# Side-chain replacements in a minibinder for a cytochrome c biogenesis protein

A tryptophan, sitting in a loop just ahead of a cysteine, is the most distinctive residue of this binding site. The target is a cytochrome c biogenesis protein from Oceanospirillaceae, and its partner is a 66-residue minibinder. All structures and binding changes described here are computational predictions, not observations.

Target sequence: MMKHWLFTLLLSVLVSTQASALEVGEALPQDLHQELFGDADVVYVVDFFAQWCVSCRIELPEINQLFNQLKDNSQVRFVGVDVDEDVAVAEAFQRSLGLEFPIVNDTQGRVIGAFAPLGMPALYYVVNGQIKGRRLGAIPHIDDVIRSDIQQLGVSL

Starting binder: DDDNMIRMFLFFKEGGKKKRVFVEKMINDDIAIGKSVDEDDDDGRLYLVYFKEDDDGNIEVTIVPL

The binder begins with its first strand lying across target residues W52 and L118 to M120, and its fifth strand reaching target S16. Each variant makes one replacement in the incumbent, the best binder so far, and is compared with it.

## Variant 1: E60S

E60S is predicted to be advantageous. Glutamate and serine both merely graze target Q18 from the fifth strand, so contacts do not explain the gain. A small, uncharged polar group may simply fit this spot better. S60 is carried forward.

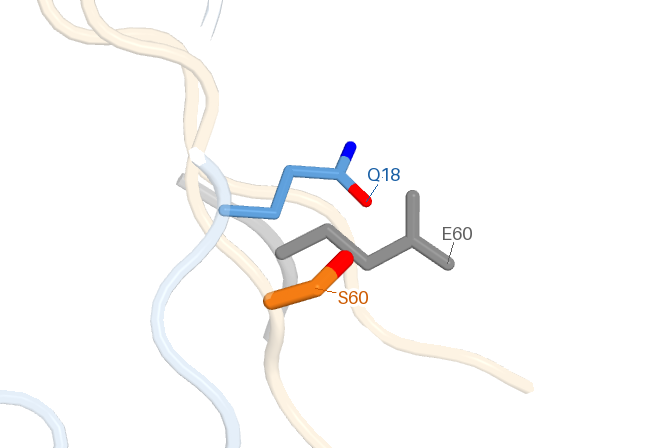
E60S beside target Q18, with the old side chain in gray, the new one in orange and target residues in blue. Only one of the repeated predictions is pictured each time, with dashes for its possible hydrogen bonds; the text follows the consensus of the predictions, so the two can differ.

## Variant 2: L10E

The predicted effect of L10E is strongly negative. The first-strand leucine rests against target L118, whereas the glutamate variant has no reliable pose, so its contacts cannot be read. A charge is probably a poor match for that nonpolar neighbor. L10 stays.

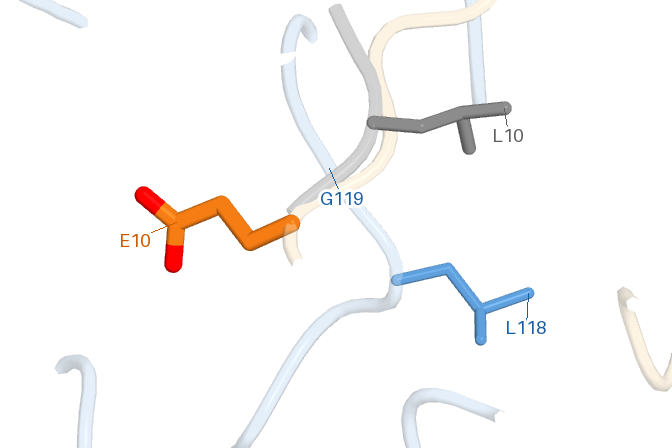
L10E laid onto the earlier design's pose, with target L118 and G119.

## Variant 3: F9Y

F9Y is computed to be highly favorable. The phenylalanine lies against target W52, C53 and V54 and makes a backbone hydrogen bond with target M120. Tyrosine keeps that bond and the W52 and C53 contacts, but trades packing against V54 for a hydrogen bond to its backbone. The added hydroxyl plausibly anchors the ring.

Nearby contacts shift too. Binder D3 gains a hydrogen bond to target H141, and binder I6 settles against target G137. The backbone bond with target A138 passes from binder I6 to R7, which releases target S55, while binder L10 eases away from target L118. This variant becomes the incumbent.

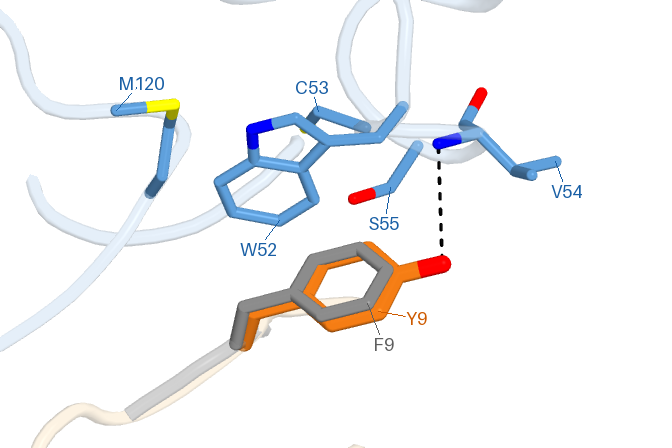
F9Y with target W52, C53, V54, S55 and M120.

## Variant 4: D3L

Predicted affinity is lower with D3L. The loop aspartate hydrogen-bonds to target H141, which a leucine side chain cannot do, and L3 finds no lasting partner. Binder I6 also leaves target G137, and the bond with target A138 returns from binder R7 to I6. The missing polar link is a likely cause, and D3 is retained.

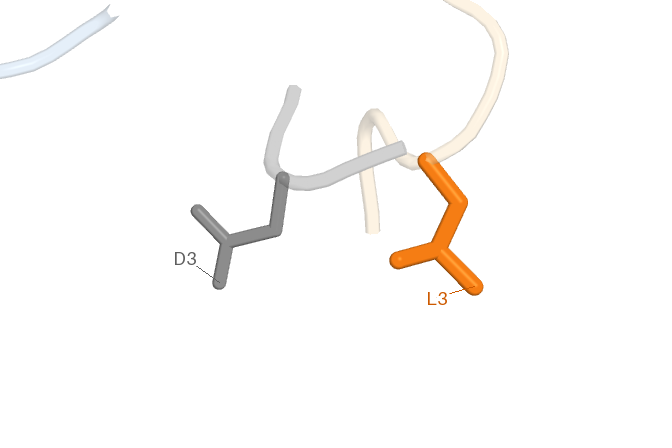
D3L, with the old binder laid onto the new pose and no target residue near enough to draw.

## Variant 5: G57W

G57W is expected to hurt considerably. The fifth-strand glycine only brushes target R134. Tryptophan spreads over target V24, Y125, G133, R134 and D149 and adds a hydrogen bond between its backbone and R134. Meanwhile, the links from binder D3 to target H141 and from binder N58 to target E23 disappear. Extra contact surface apparently does not repay the disturbance, so G57 stays.

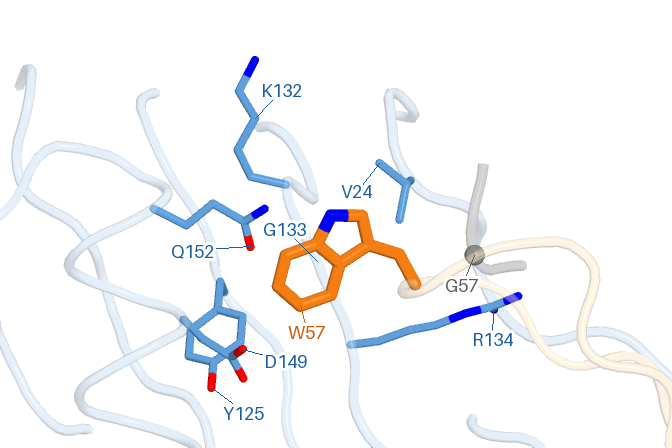
G57W among target residues including V24, Y125, G133, R134 and D149.

## Variant 6: S60I

S60I is predicted to be very damaging. Serine lightly touches target S20 and L118, and isoleucine only skims target Q18. The binder's D3, I6 and R7 lose their respective holds on target H141, G137 and A138, the N-terminal contacts that arrived with Y9. Since serine outperforms both glutamate and isoleucine, small size may be what matters here. S60 is kept.

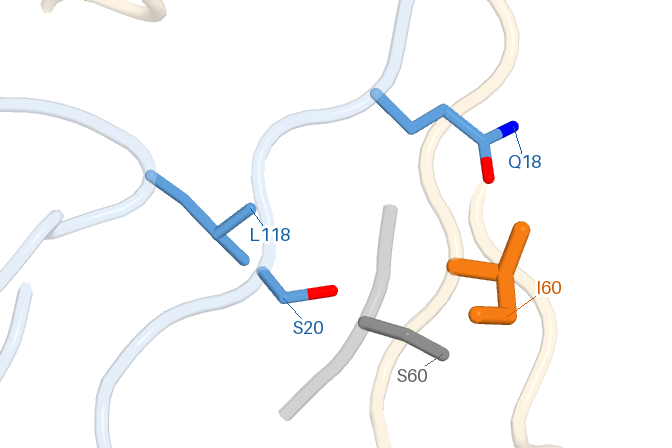
S60I with target Q18, S20 and L118.

## Variant 7: L10M

With L10M, predicted affinity is much lower. The incumbent's leucine sits at the fringe of target L118, G119 and L136. Methionine presses more closely against L118, but the same N-terminal contacts are lost. As both methionine and glutamate fare badly, leucine's branched shape may matter as well as its nonpolar character. The incumbent stands.

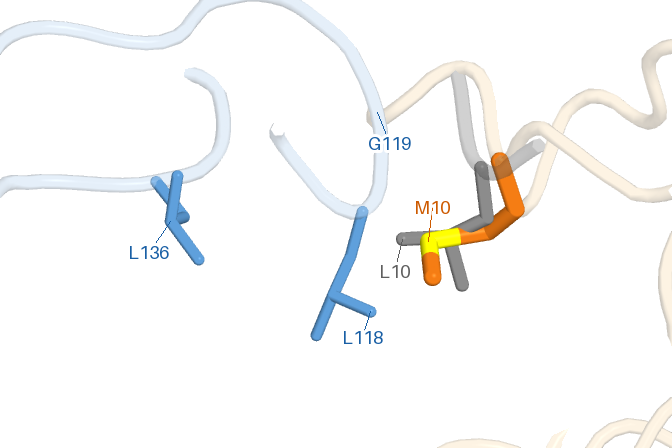
L10M with target L118, G119 and L136.

## Variant 8: D2M

D2M is computed to be unfavorable. The loop aspartate has slight contact with target P140, and methionine has no persistent contact at all. Neighboring binder D3 loses its bond to target H141, which suggests that a nonpolar residue unsettles this polar loop. D2 remains.

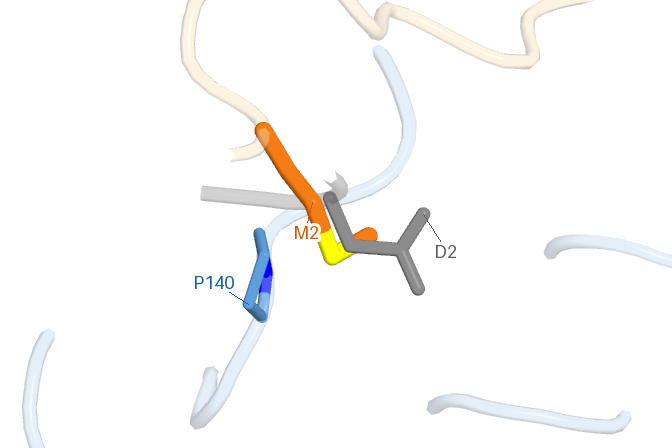
D2M near target P140, with the old binder laid onto the new pose.

## Variant 9: N4D

The predicted effect of N4D is markedly negative. Asparagine grazes target P140 from the same loop, while aspartate engages nothing steadily. Hydrogen bonds from binder D3 to target H141 and from binder N58 to the backbone of target V24 both vanish. The amide may help shape the loop in a way a carboxylate cannot. The replacement is dropped.

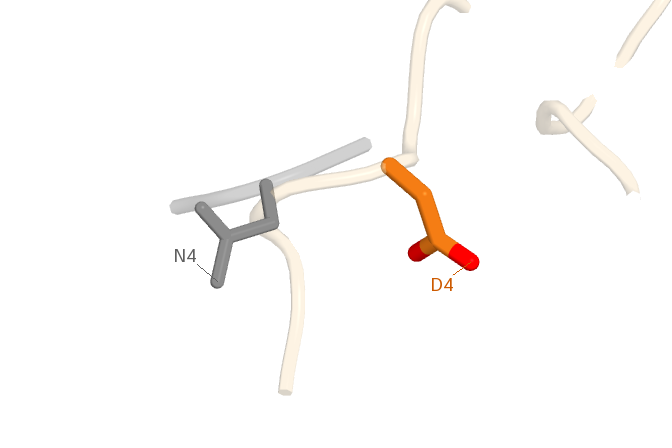
N4D, with the old binder laid onto the new pose and no target residue within drawing range.

## Variant 10: G57K

G57K is expected to hurt substantially. Lysine gives up glycine's faint contact with target R134 without finding another, and the N-terminal contacts slip again. Tryptophan and lysine both lose despite very different interactions, so the backbone here, just after a loop, may need glycine's freedom. G57 is retained.

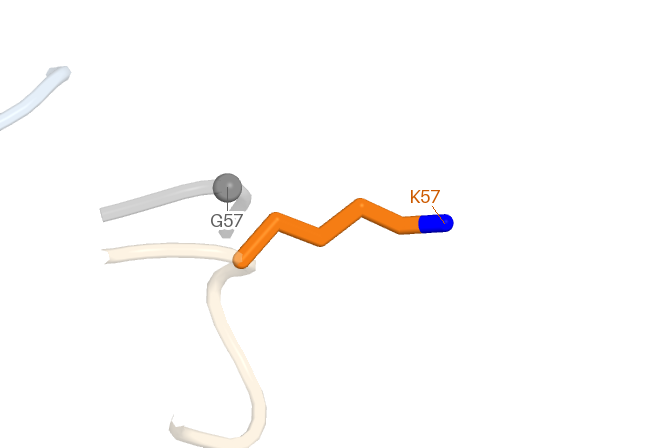
G57K, with no target residue close enough to show.

## Variant 11: N4A

N4A is computed to be strongly unfavorable. Alanine loses asparagine's light touch on target P140, and binder D3 and N58 shed the same hydrogen bonds as with N4D. Because a neutral replacement also loses, added charge cannot be the whole explanation at this position. The missing amide is the common factor, and N4 stays.

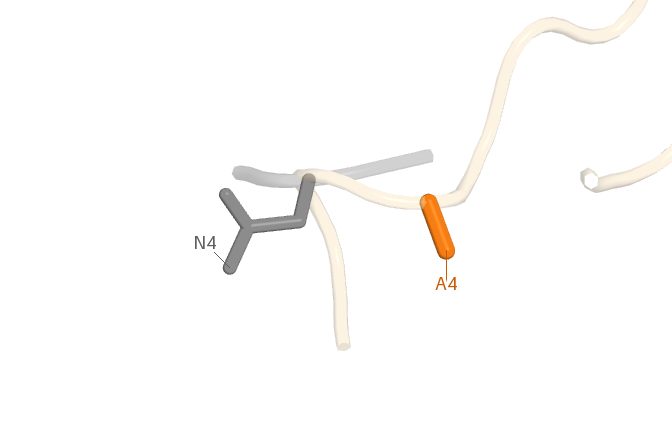
N4A, with the old binder laid onto the new pose and no target residue nearby to draw.

## Variant 12: D56F

Predicted affinity is far lower for D56F. The aspartate, in the loop before the fifth strand, just reaches target V24. Phenylalanine finds no stable place on the target, and the N-terminal contacts are lost. Aspartate often supports turns, which an aromatic ring may do less well. The incumbent is unchanged.

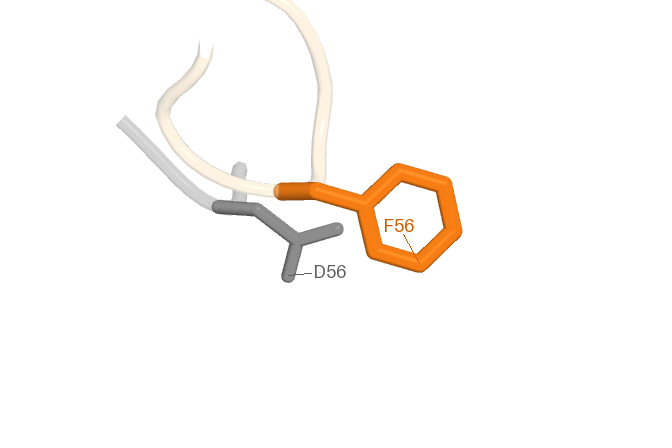
D56F, with the old binder laid onto the new pose and no target residue close enough to include.

## Variant 13: V61I

V61I is predicted to be tolerated, with essentially no change. The fifth-strand valine nestles against target Q18 and L118. Isoleucine keeps the L118 contact and meets Q18 through a backbone hydrogen bond instead. Either branched, nonpolar residue seems adequate, and without a gain V61 stays.

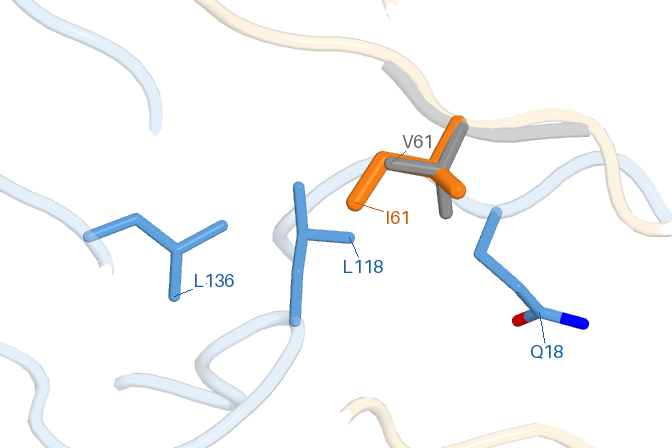
V61I with target Q18, L118 and L136.

## Variant 14: R20Y

R20Y is predicted to be severely damaging. Arginine and tyrosine both lie against target W52 from the second strand, although the tyrosine variant loses the N-terminal contacts. Arginine may offer the tryptophan a cation–π interaction that tyrosine cannot, but the contacts alone do not establish this. R20 is kept.

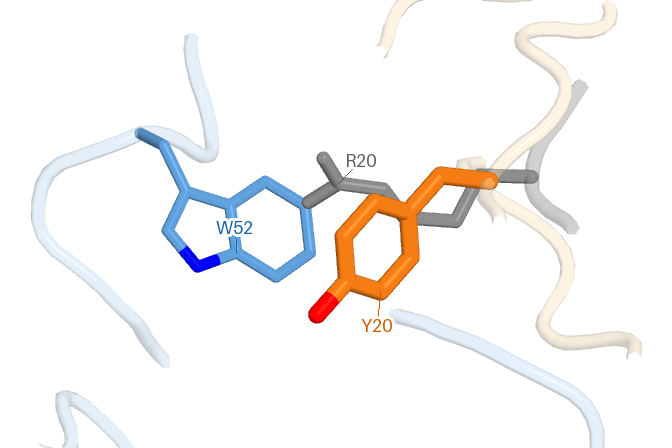
R20Y beside target W52.

## Variant 15: F11W

The predicted effect of F11W is sharply negative. The first-strand phenylalanine contacts target W52, L118, G119 and M120. Tryptophan keeps the L118 to M120 contacts, including a backbone bond with L118, but leaves W52 for target I112 and P117. Binder D3 and N58 also lose their hydrogen bonds to the target. The larger ring probably cannot sit where phenylalanine does, so F11 remains.

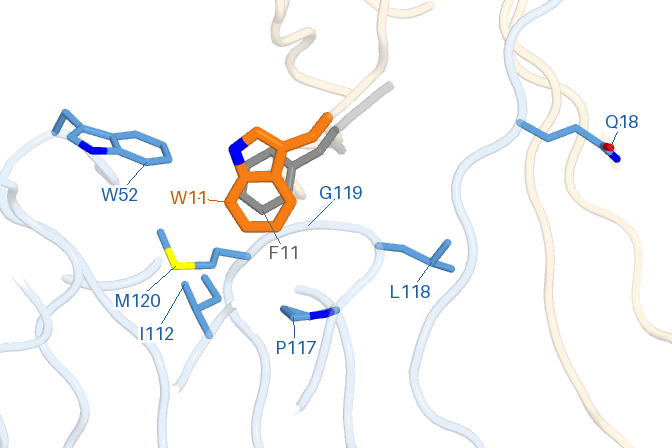
F11W among target residues including W52, I112, P117, L118, G119 and M120.

## Variant 16: E14P

E14P is expected to hurt. Neither glutamate nor proline holds a lasting contact with the target, yet the N-terminal contacts give way. Proline lacks a backbone NH and may distort the first strand beside binder K13, whose backbone bonds to target S16 in the incumbent. E14 stays.

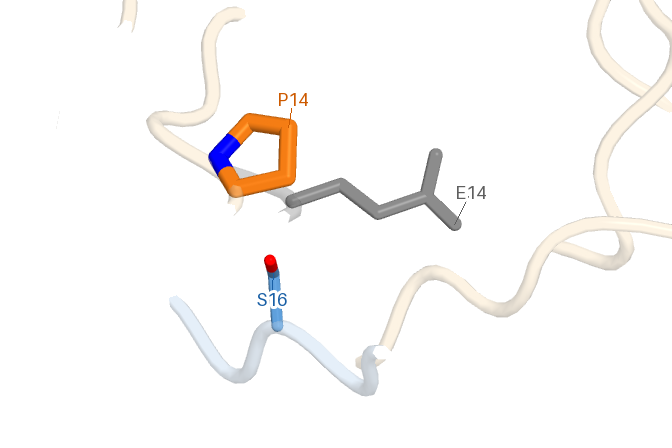
E14P near target S16.

## The best design

The best design is variant 3, carrying F9Y/E60S. Its predicted affinity is much higher than the starting binder's, and its interface is modelled with confidence.

Final binder: DDDNMIRMYLFFKEGGKKKRVFVEKMINDDIAIGKSVDEDDDDGRLYLVYFKEDDDGNISVTIVPL

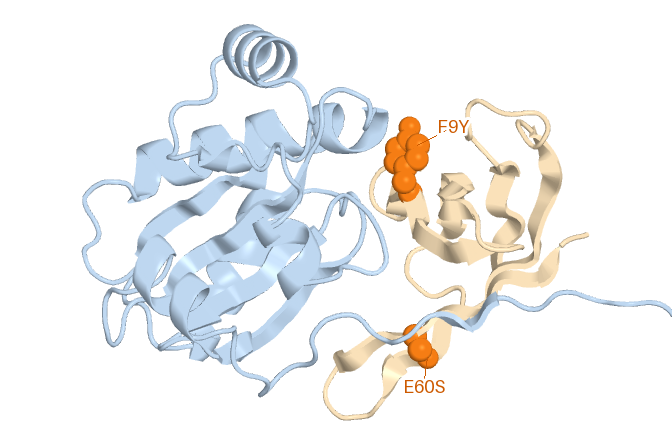
The final complex, with the target in pale blue, the binder in pale orange and the side chains changed by F9Y/E60S as orange spheres.

## What this target wants

The predictions favor a first strand that makes backbone bonds with target L118, M120 and A138, while the binder's Y9, F11 and R20 gather around target W52. Position 9 does best with a ring that can also hydrogen-bond to the backbone of target V54. Position 11 prefers phenylalanine to tryptophan, position 20 arginine to tyrosine, and position 10 leucine to methionine or glutamate.

The fifth strand supplies the other main surface. Binder N58 bonds to the backbone of target V24, the branched I59 and V61 cover target L118, and binder I63 pairs with target S16. A small polar residue is favored at position 60, and either valine or isoleucine serves at 61.

At the edges, the predictions favor keeping the binder's polar loop residues D2, D3, N4 and D56, along with G57. They argue against nonpolar replacements in those loops, aspartate at 4, proline at 14 and bulk added for the sake of more contact. Most losing variants, even those altered far away in sequence, give up the links from binder D3 to target H141 and from binder I6 to target G137. That arrangement looks easily disturbed, though whether its loss causes the weaker predicted binding or only accompanies it is unresolved.